# A helical minibinder against a bacterial DUF309 protein

The target is a bacterial protein containing a DUF309 domain, and the sequence used here may represent just one domain of it.

Target sequence: MKLRSLQLQNMVDDRFYRACEHFDNEEYFEAHEVWEDLWNEAHGARHAFLQCLIQVAVALHHGRNGNWNGARKLCASALGYLEKGREEGKEVDLDRLRDHVLELELSIQKLMTGEPGEISYFKLPRI

The binder is a 75-residue minibinder with three helices.

Starting design: SAERAARRARKAERIAAARRLLEIAEKLRSEAKENVQWVLNVVLDEDDENDDEEFFEYLFSLLRKTIAKSKRDLQ

Computed backbone of the complex, before any changes:
């Protein structure tokens, strides 16, 4: 009985962390696809937490490809979902993630004004 | 020019599409409505010269998935 429940939880955990590895390897499209599968299964605060991660990955994907205004807007949206998902985002240090996303948003704004610089990439701050 | 007119026409189509989705979302959970309203605001703020079709395809795909999930959750 409980072995089957543990096996199902391990499969969900494996998918979540596989996407984290994609993210840390700057494979943002792949990360978002895996998190989106989990997002489609989730509800409430867990759904919001996964949407935050998806939008950060997509922001980095489109920002890297030159859509800086779109990436900036995704960063702002992701920060809202971060707060809605705080109770169910236990795998990630959400305070450090928030700081990273704010720094990312600032780096994009500098690029939009013509200042020299790069997008502020980061590793996912796991707990 | 013809190119600028085409970009404005595509922006107008995105606005119309988002408004139709908003009408659907108003009958659903507030989370679906919030997502659609946010995308509508992004489209309204779109620069006429910024015609990133791939980015907007992602946004509308997210909206359709959010609406479909909300409908499944009500059943």
């Amino acid at each position: 009985m409980k072995l089957r429940s543990l096996q199902l939880q391990n499969m969900v955990d494996d998918r979540f962390y596989r996407a984290c590895e994609h993210f840390d390897n700057e494979e943002y499209f792949e990360a978002h696809e895996v998190w989106e599968d989990l997002w489609n299964e989730a509800h409430g605060a867990r759904h919001a937490f996964l949407q935050c991660l998806i939008q950060v990955a997509v922001a980095l994907h489109h920002g890297r490809n030159g859509n800086w205004n779109g990436a900036r807007k995704l960063c702002a949206s992701a920060l809202g979902y971060l707060e809605k998902g705080r109770e169910e985002g236990k795998e990630v240090d959400l305070d450090r993630l928030r700081d990273h996303v704010l720094e990312l948003e600032l780096s994009i704004q500098k690029l939009m004004t013509g200042e020299p610089g790069e997008i502020s990439y980061f590793k996912l701050p796991r707990i | 020019s013809a190119e600028r007119a085409a970009r404005r026409a595509r922006k107008a189509e995105r606005i119309a599409a988002a408004r139709r989705l908003l009408e659907i979302a108003e009958k659903l959970r507030s989370e679906a409505k919030e997502n659609v309203q946010w995308v509508l605001n992004v489209v309204l703020d779109e620069d006429d010269e910024n015609d990133d079709e791939e980015f907007f395809e992602y946004l509308f795909s997210l909206l359709r998935k959010t609406i479909a999930k909300s409908k499944r959750d009500l059943q």

The site lies mostly on the target's helices. It runs from target H32, E36 and W39 past a loop containing A42 and H43, across I54, V58 and H62, to the stretch from N67 to K84. The binder faces it with helix 2, helix 3 and the acidic loop between them.

All structures and binding outcomes here are computed predictions, and none comes from an experiment. Each candidate is made from the working design, the best one so far, and compared with it.

## Aromatic residues on helices 2 and 3

Candidate 1 combines W38F and V43L in helix 2. Binder W38 rests against target K73, L74 and S77, while V43 has no lasting contact with the target. The candidate scores far above the starting design and becomes the working design. F38 touches the same target residues, L43 remains out of contact, and binder E54 gains a hydrogen bond to target H61. The smaller ring may fit this patch more comfortably, though this pair cannot separate the two mutations.

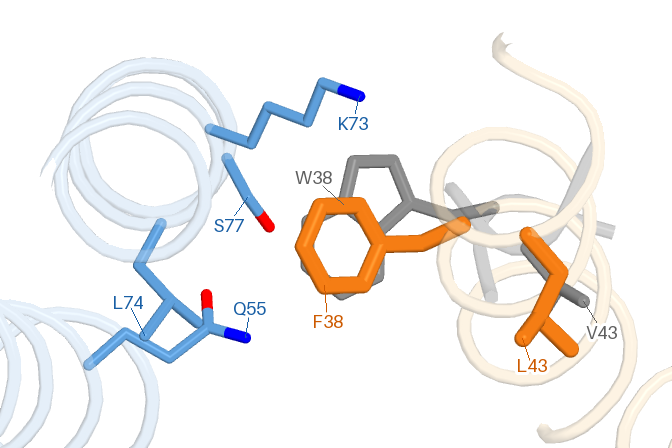
W38F and V43L with target Q55, K73, L74 and S77, showing old side chains in gray, new ones in orange and target residues in blue. Only one of the repeated predictions is pictured each time, with dashes for its possible hydrogen bonds; a bond that most other predictions lack is treated as absent in the text.

Candidate 2 makes Y58W in helix 3, where the tyrosine lies against target H32, I54 and V58. The predicted effect is positive, and the mutation is kept. W58 stays on target I54 and V58, reaches L74 and forms a hydrogen bond with E36. Binder D52 also gains a hydrogen bond to target H62. The indole probably suits this spot because it covers more hydrophobic surface while offering its NH to a carboxylate.

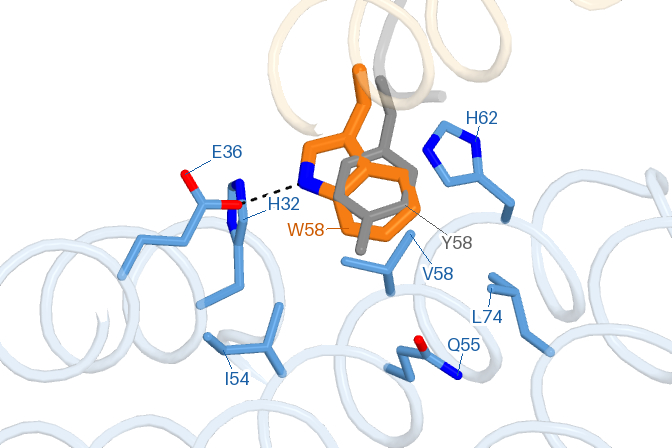
Y58W among target H32, E36, I54, V58 and L74.

## The loop and helix 1

Candidate 3 introduces D52N in the binder's loop. D52 makes hydrogen bonds to target H62 and N67 and also sits against N67. This scores below the working design and is dropped. N52 still touches target N67 but makes neither bond, and binder D48 and N50 lose their bonds to target N69 and N67, although binder E46 gains one to N69. The carboxylate likely helps organize the loop in this version of the design.

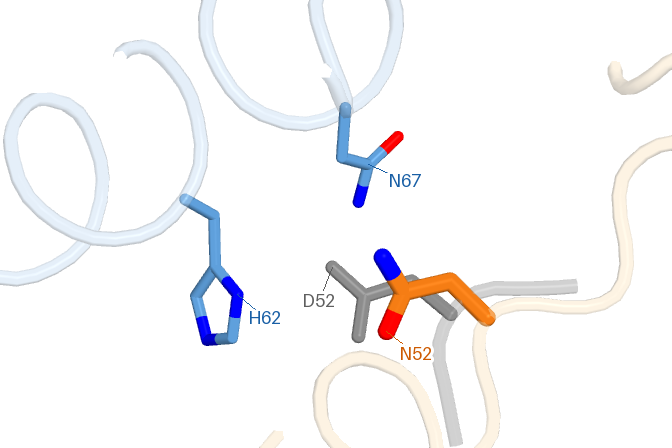
D52N beside target H62 and N67.

Candidate 4 pairs A2E with L22M, both in helix 1, where neither original residue engages the target. The predicted effect is neutral, so the working design stands. The replacements make no contact either, as expected for a helix away from the interface.

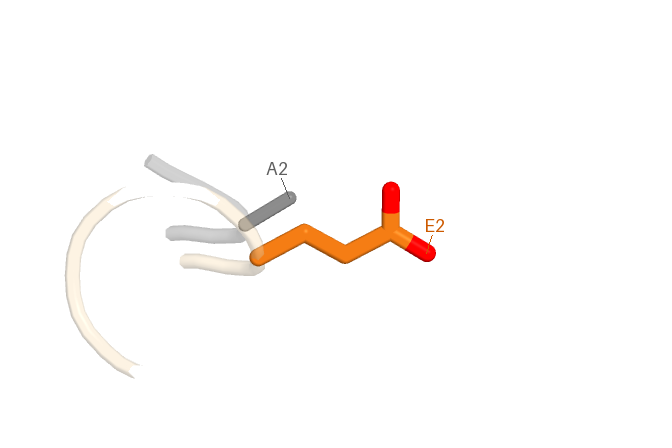
A2E, with no target residue near enough to draw.

## Around target W39 and along helix 2

In candidate 5, T66A alters a helix 3 residue that only grazes target W39. It scores above the working design and takes its place. A66 settles against W39, and binder K69 now also touches target N40. In the loop, binder E46 takes over from D45 and D48 in bonding to target N69. Removing threonine's branched side chain may let the helix approach the indole more closely, and alanine also favors helical structure.

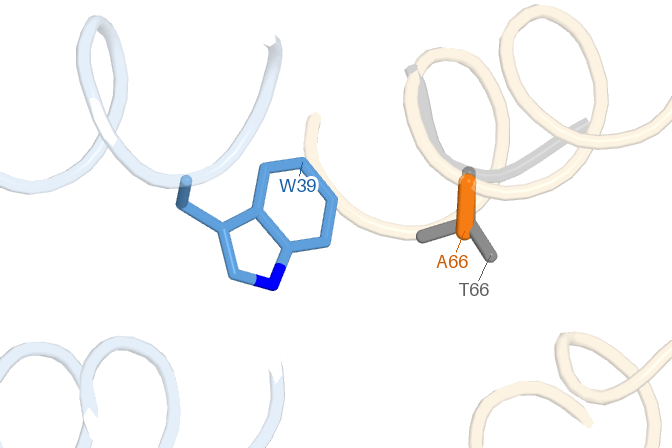
T66A next to target W39.

Candidate 6 carries N41D, at a helix 2 position with no persistent target contact. It scores level with the working design and is not adopted. D41 also stays clear of the target. The hydrogen bond from binder E46 to target N69 disappears, which suggests that little depends on it.

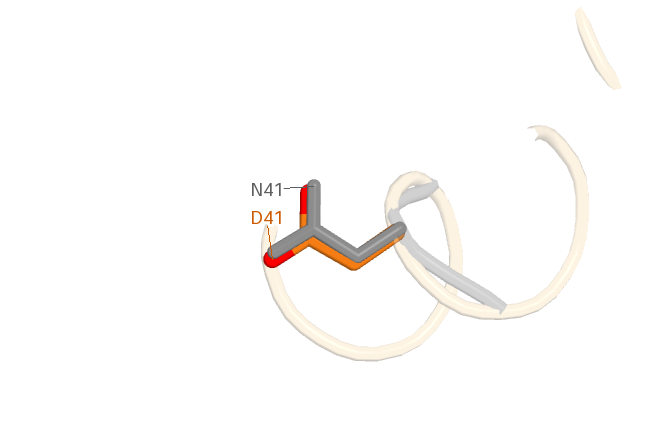
N41D, with no target residue within drawing range.

Candidate 7 applies F38W, restoring the original residue where the binder's phenylalanine meets target K73, L74 and S77. The predicted effect is strongly negative, so F38 stays. Tryptophan touches the same residues, but contacts weaken elsewhere: binder D45 no longer lies against target K73, D52 loses its bond to target H62, and K69 loses one to the backbone of target N40. The larger ring may hold the binder slightly out of position. Since L43 is still present, this points to W38F as the main source of the gain in candidate 1.

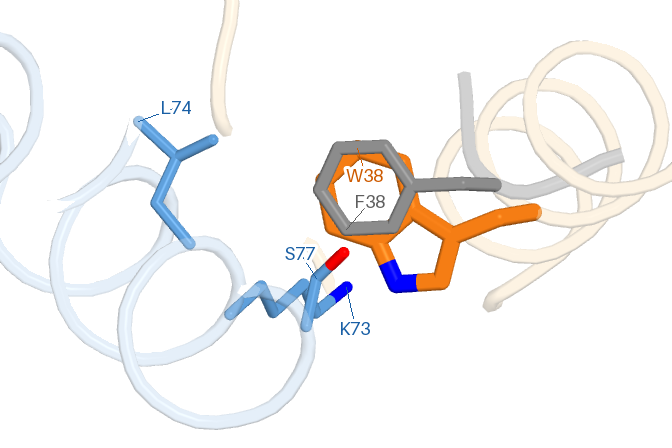
F38W against target K73, L74 and S77.

## The target surface from H62 to L74

Candidate 8 combines V42D, E46M, E54Y and F55V. Binder V42 touches target K73, E46 bonds to target N69, E54 rests on target H62, and F55 covers target H62, G70 and L74. The candidate scores far below the working design and is discarded.

The binder shifts on the target. D42 bonds to target S77, M46 meets G70 and K73, Y54 only brushes H62 and N67, and V55 keeps the phenylalanine's neighbors. Binder F38 moves from target K73 toward Y81, and N35 loses its bonds to target Q51 and Y81. Losing the ring at 55 or adding charge at 42 could drive the shift, but neither is tested alone.

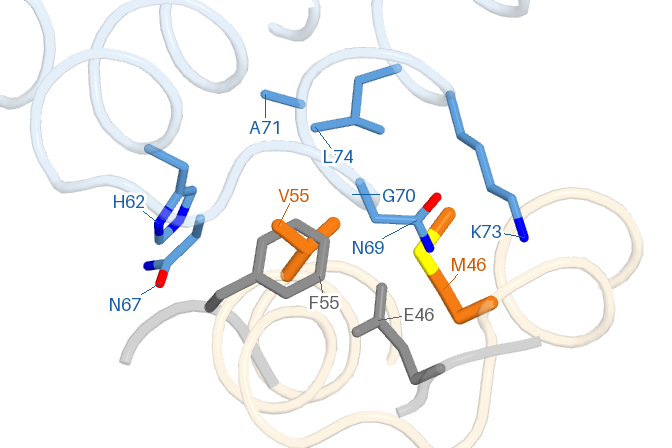
F55V and E46M near target H62, N69, G70, K73 and L74.

Candidate 9 brings together E13R, L22M, D52N and F55Y. Binder E13 and L22 are away from the target, D52 bonds to target H62 and N67, and F55 lies over target H62, G70 and L74. The predicted effect is positive, and all four mutations enter the working design.

Y55 keeps the ring's contacts and adds a hydrogen bond to the backbone of target G70. N52 makes only slight contact with target H62 and N67, and R13 and M22 make none. Binder D48 now bonds to target N69 and forms a salt bridge with K73, while V42, D45 and E46 give up some contact with those residues. F55Y is a plausible source of the gain, since D52N alone was unfavorable and L22M was part of a neutral pair, but no candidate isolates it.

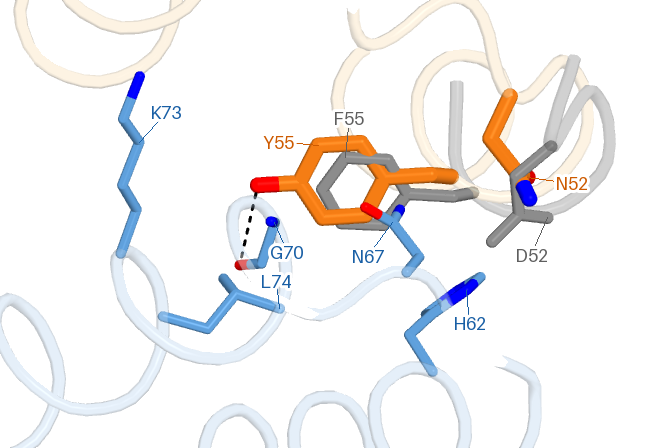
F55Y and D52N with target H62, N67, G70, K73 and L74.

## Target E36 and the polar edges

Candidate 10 makes W58Y. Binder W58 now bonds to target H32 and E36 and lies against H32, I54 and V58. The candidate scores far below the working design, which keeps its tryptophan. The prediction finds no reliable placement for the binder, so there are no new contacts to read. Earlier designs did dock with tyrosine here, but both comparisons favor tryptophan, probably for its broader ring and the position of its NH.

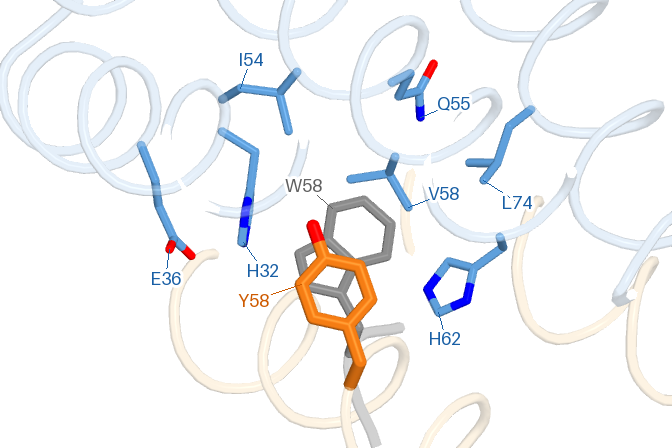
W58Y among target H32, E36, I54 and V58.

Candidate 11 tries N50D, where the binder's loop asparagine forms a hydrogen bond with target N67. The predicted effect is large and negative, and N50 is retained. D50 still bonds to N67. Binder D48 loses some contact with target N69, while W58 and R72 gain contacts with target L74 and N40, respectively. These small changes do not explain the drop, though another negative charge may strain an already acidic loop.

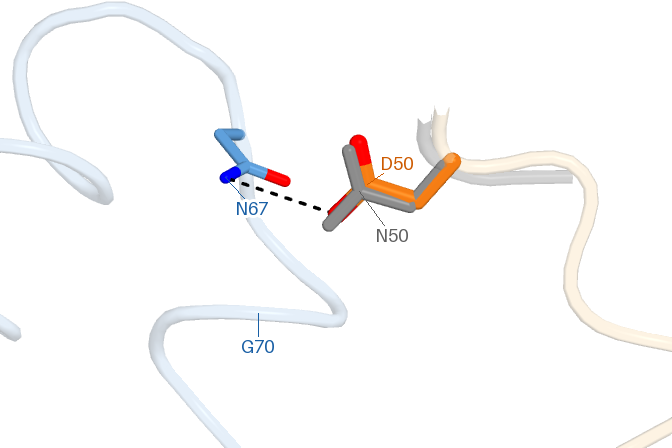
N50D near target N67 and G70.

Candidate 12 puts K65M in helix 3. Binder K65 forms a salt bridge with target E36 and lies along W39. It scores far below the working design and is set aside, with no dependable binding mode predicted. Methionine can mimic the greasy part of lysine but cannot pair with a carboxylate, so the charge is likely what matters.

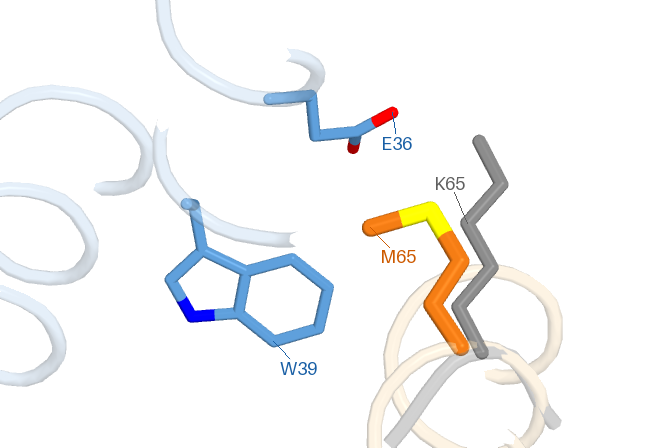
K65M with target E36 and W39, the variant overlaid on the earlier design's pose.

Candidate 13 joins N35H and D45E. Binder N35, in helix 2, bonds to target Q51 and Y81, and D45, in the loop, pairs with target K73. The predicted effect is strongly negative, and neither mutation is kept. H35 bonds only to Q51. E45 preserves the salt bridge, but binder D48 loses its hold on target N69 and K73, and new nonpolar contacts elsewhere do not compensate. Either larger side chain could be upsetting a closely spaced polar arrangement.

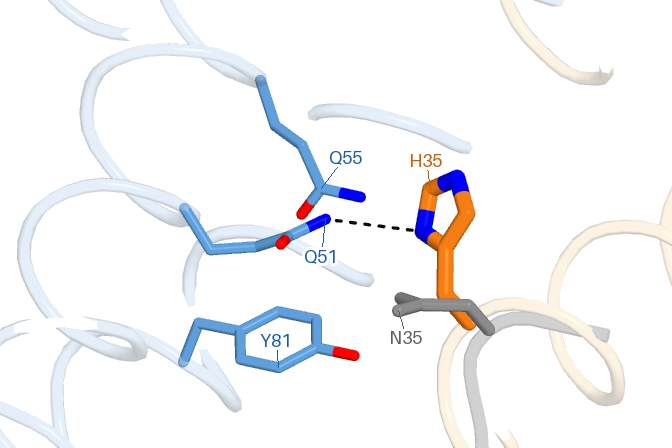
N35H beside target Q51, Q55 and Y81.

## Across both binding helices

Candidate 14 contains E34V, Y55A, A66L and K69R. Binder E34 touches target Y81 and pairs with K84, Y55 covers target H62, G70 and L74, and A66 sits on target W39. Binder K69 lies against target N40 and H47 and bonds to H43 and the A42 backbone. The candidate scores far below the working design and is dropped. Its position on the target is too uncertain to interpret. It removes a salt bridge and a ring while enlarging two side chains, and any of these could contribute.

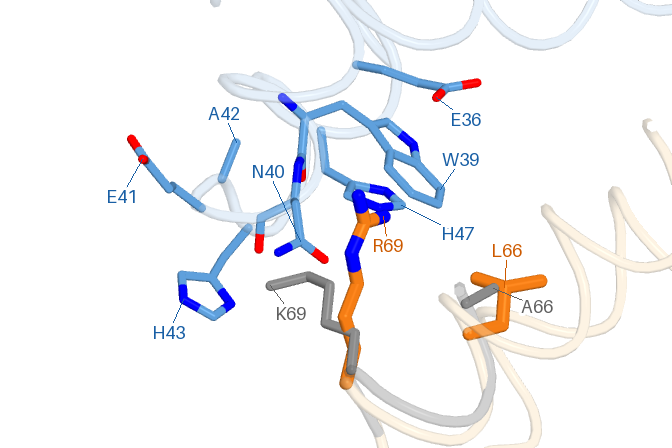
K69R and A66L near target W39, N40, A42, H43 and H47, with the variant placed on the earlier design's pose.

Candidate 15 combines N35D, N52L, L62F and A66V. Binder N35 bonds to target Q51 and Y81, N52 skims target H62 and N67, and L62 and A66 both rest on target W39. The predicted effect is sharply negative, leaving the working design unchanged. D35 bonds only to Y81, L52 touches N67, F62 reaches Q51 as well as W39, and V66 stays on W39. Binder F38 loses target K73, and D48 loses target N69. Extra bulk at W39 may displace the binder, which would agree with the T66A result, but the other mutations could also be responsible.

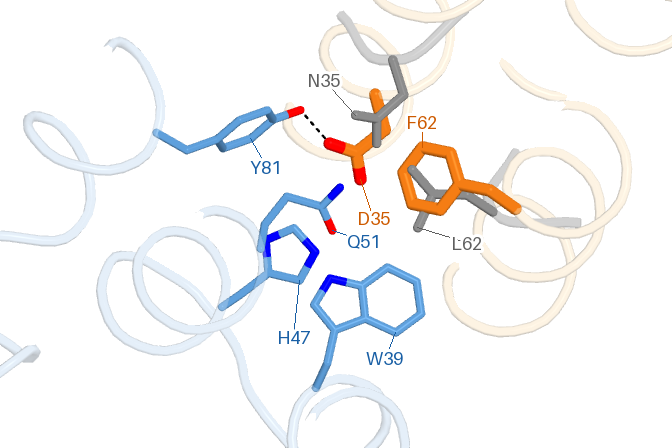
N35D and L62F with target W39, H47, Q51 and Y81.

## The two ends of helix 3

Candidate 16 shortens a side chain with E54D. Binder E54 bonds to target H61 and leans on H62. The score is essentially unchanged, and E54 remains. D54 loses the bond and makes only marginal contact with H62, so these interactions seem to contribute little.

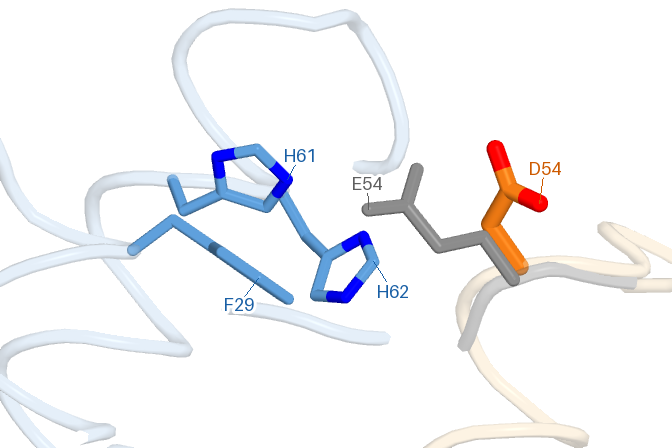
E54D near target F29, H61 and H62.

Candidate 17 pairs K69Q with R72L. Binder K69 touches target N40 and H47 and bonds to H43 and the A42 backbone, while R72 bonds to target N40. It scores far below the working design and is not carried forward. Q69 hardly reaches N40, and L72 has no lasting contact. The binder moves, bringing V42 against target N69, G70 and K73, while binder E34 and N35 lose their links to target K84 and Y81. The two basic residues probably anchor this end of the helix, though their shares cannot be separated.

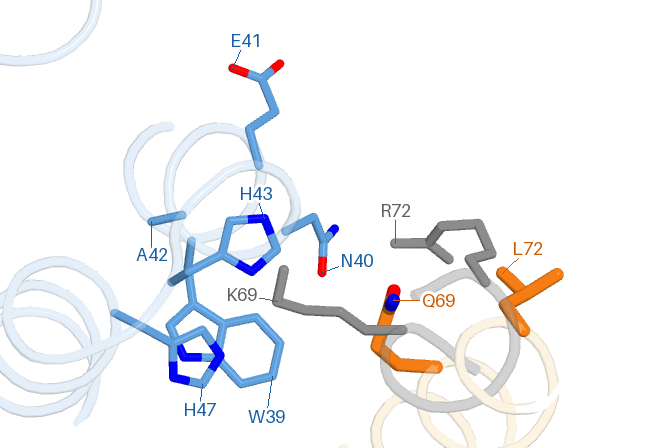
K69Q and R72L by target N40, A42, H43 and H47.

Candidate 18 makes Y55N, replacing the ring that spans target H62, G70 and L74 and bonds to the G70 backbone. The predicted effect is strongly negative, so Y55 is kept. No trustworthy docked arrangement emerges. Asparagine can form hydrogen bonds but probably lacks the reach and flat surface to fill the space over a glycine. The candidates with valine or alanine here fit that reading, although both carried other mutations.

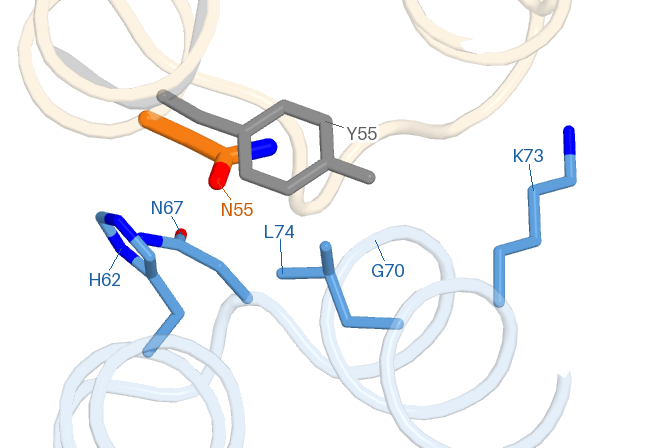
Y55N with target H62, N67, G70, K73 and L74.

## What the target wants from a binder

The best design overall is candidate 9, which carries E13R, L22M, W38F, V43L, D52N, F55Y, Y58W and T66A. It scores far above the starting design, and its interface is predicted with confidence.

Final design: SAERAARRARKARRIAAARRLMEIAEKLRSEAKENVQFVLNVLLDEDDENDNEEYFEWLFSLLRKAIAKSKRDLQ

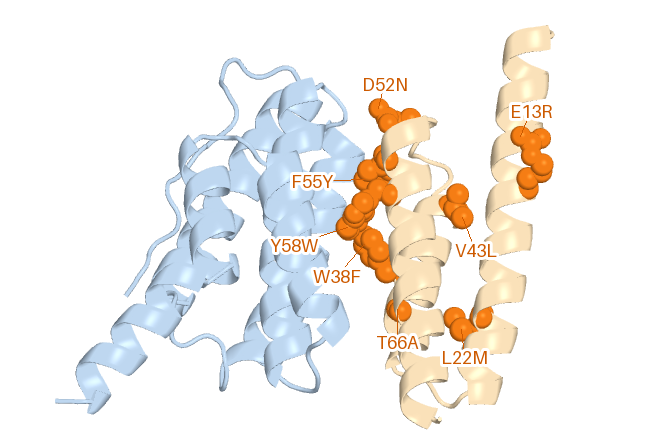
The final complex, with the target in pale blue, the binder in pale orange and side chains that differ from the start as orange spheres.

The predictions favor a core of aromatic residues, each sized to its patch. Binder position 38 prefers phenylalanine to tryptophan against target K73, L74 and S77. Position 58 prefers tryptophan, which covers target I54 and V58 and bonds to E36. Position 55 appears to need a ring over target H62, G70 and L74, with tyrosine offering an added backbone bond.

At target W39, the predictions favor a small alanine at binder position 66 and a lysine at 65 that also pairs with target E36, with L62 alongside. They support keeping N50 in the loop. Evidence from combined mutations, which is less certain, supports binder K69 and R72 near target N40 to H47, N35 at target Q51 and Y81, and the acidic E34, D45 and D48 facing target K84 and K73.

The changes to avoid, by these predictions, are tryptophan at 38, tyrosine at 58, a small side chain at 55, loss of the charge at 65, aspartate at 50 and probably added bulk against target W39. The substitutions tried at binder positions 2, 22, 41 and, on its own, 54 appear to make little difference to predicted binding.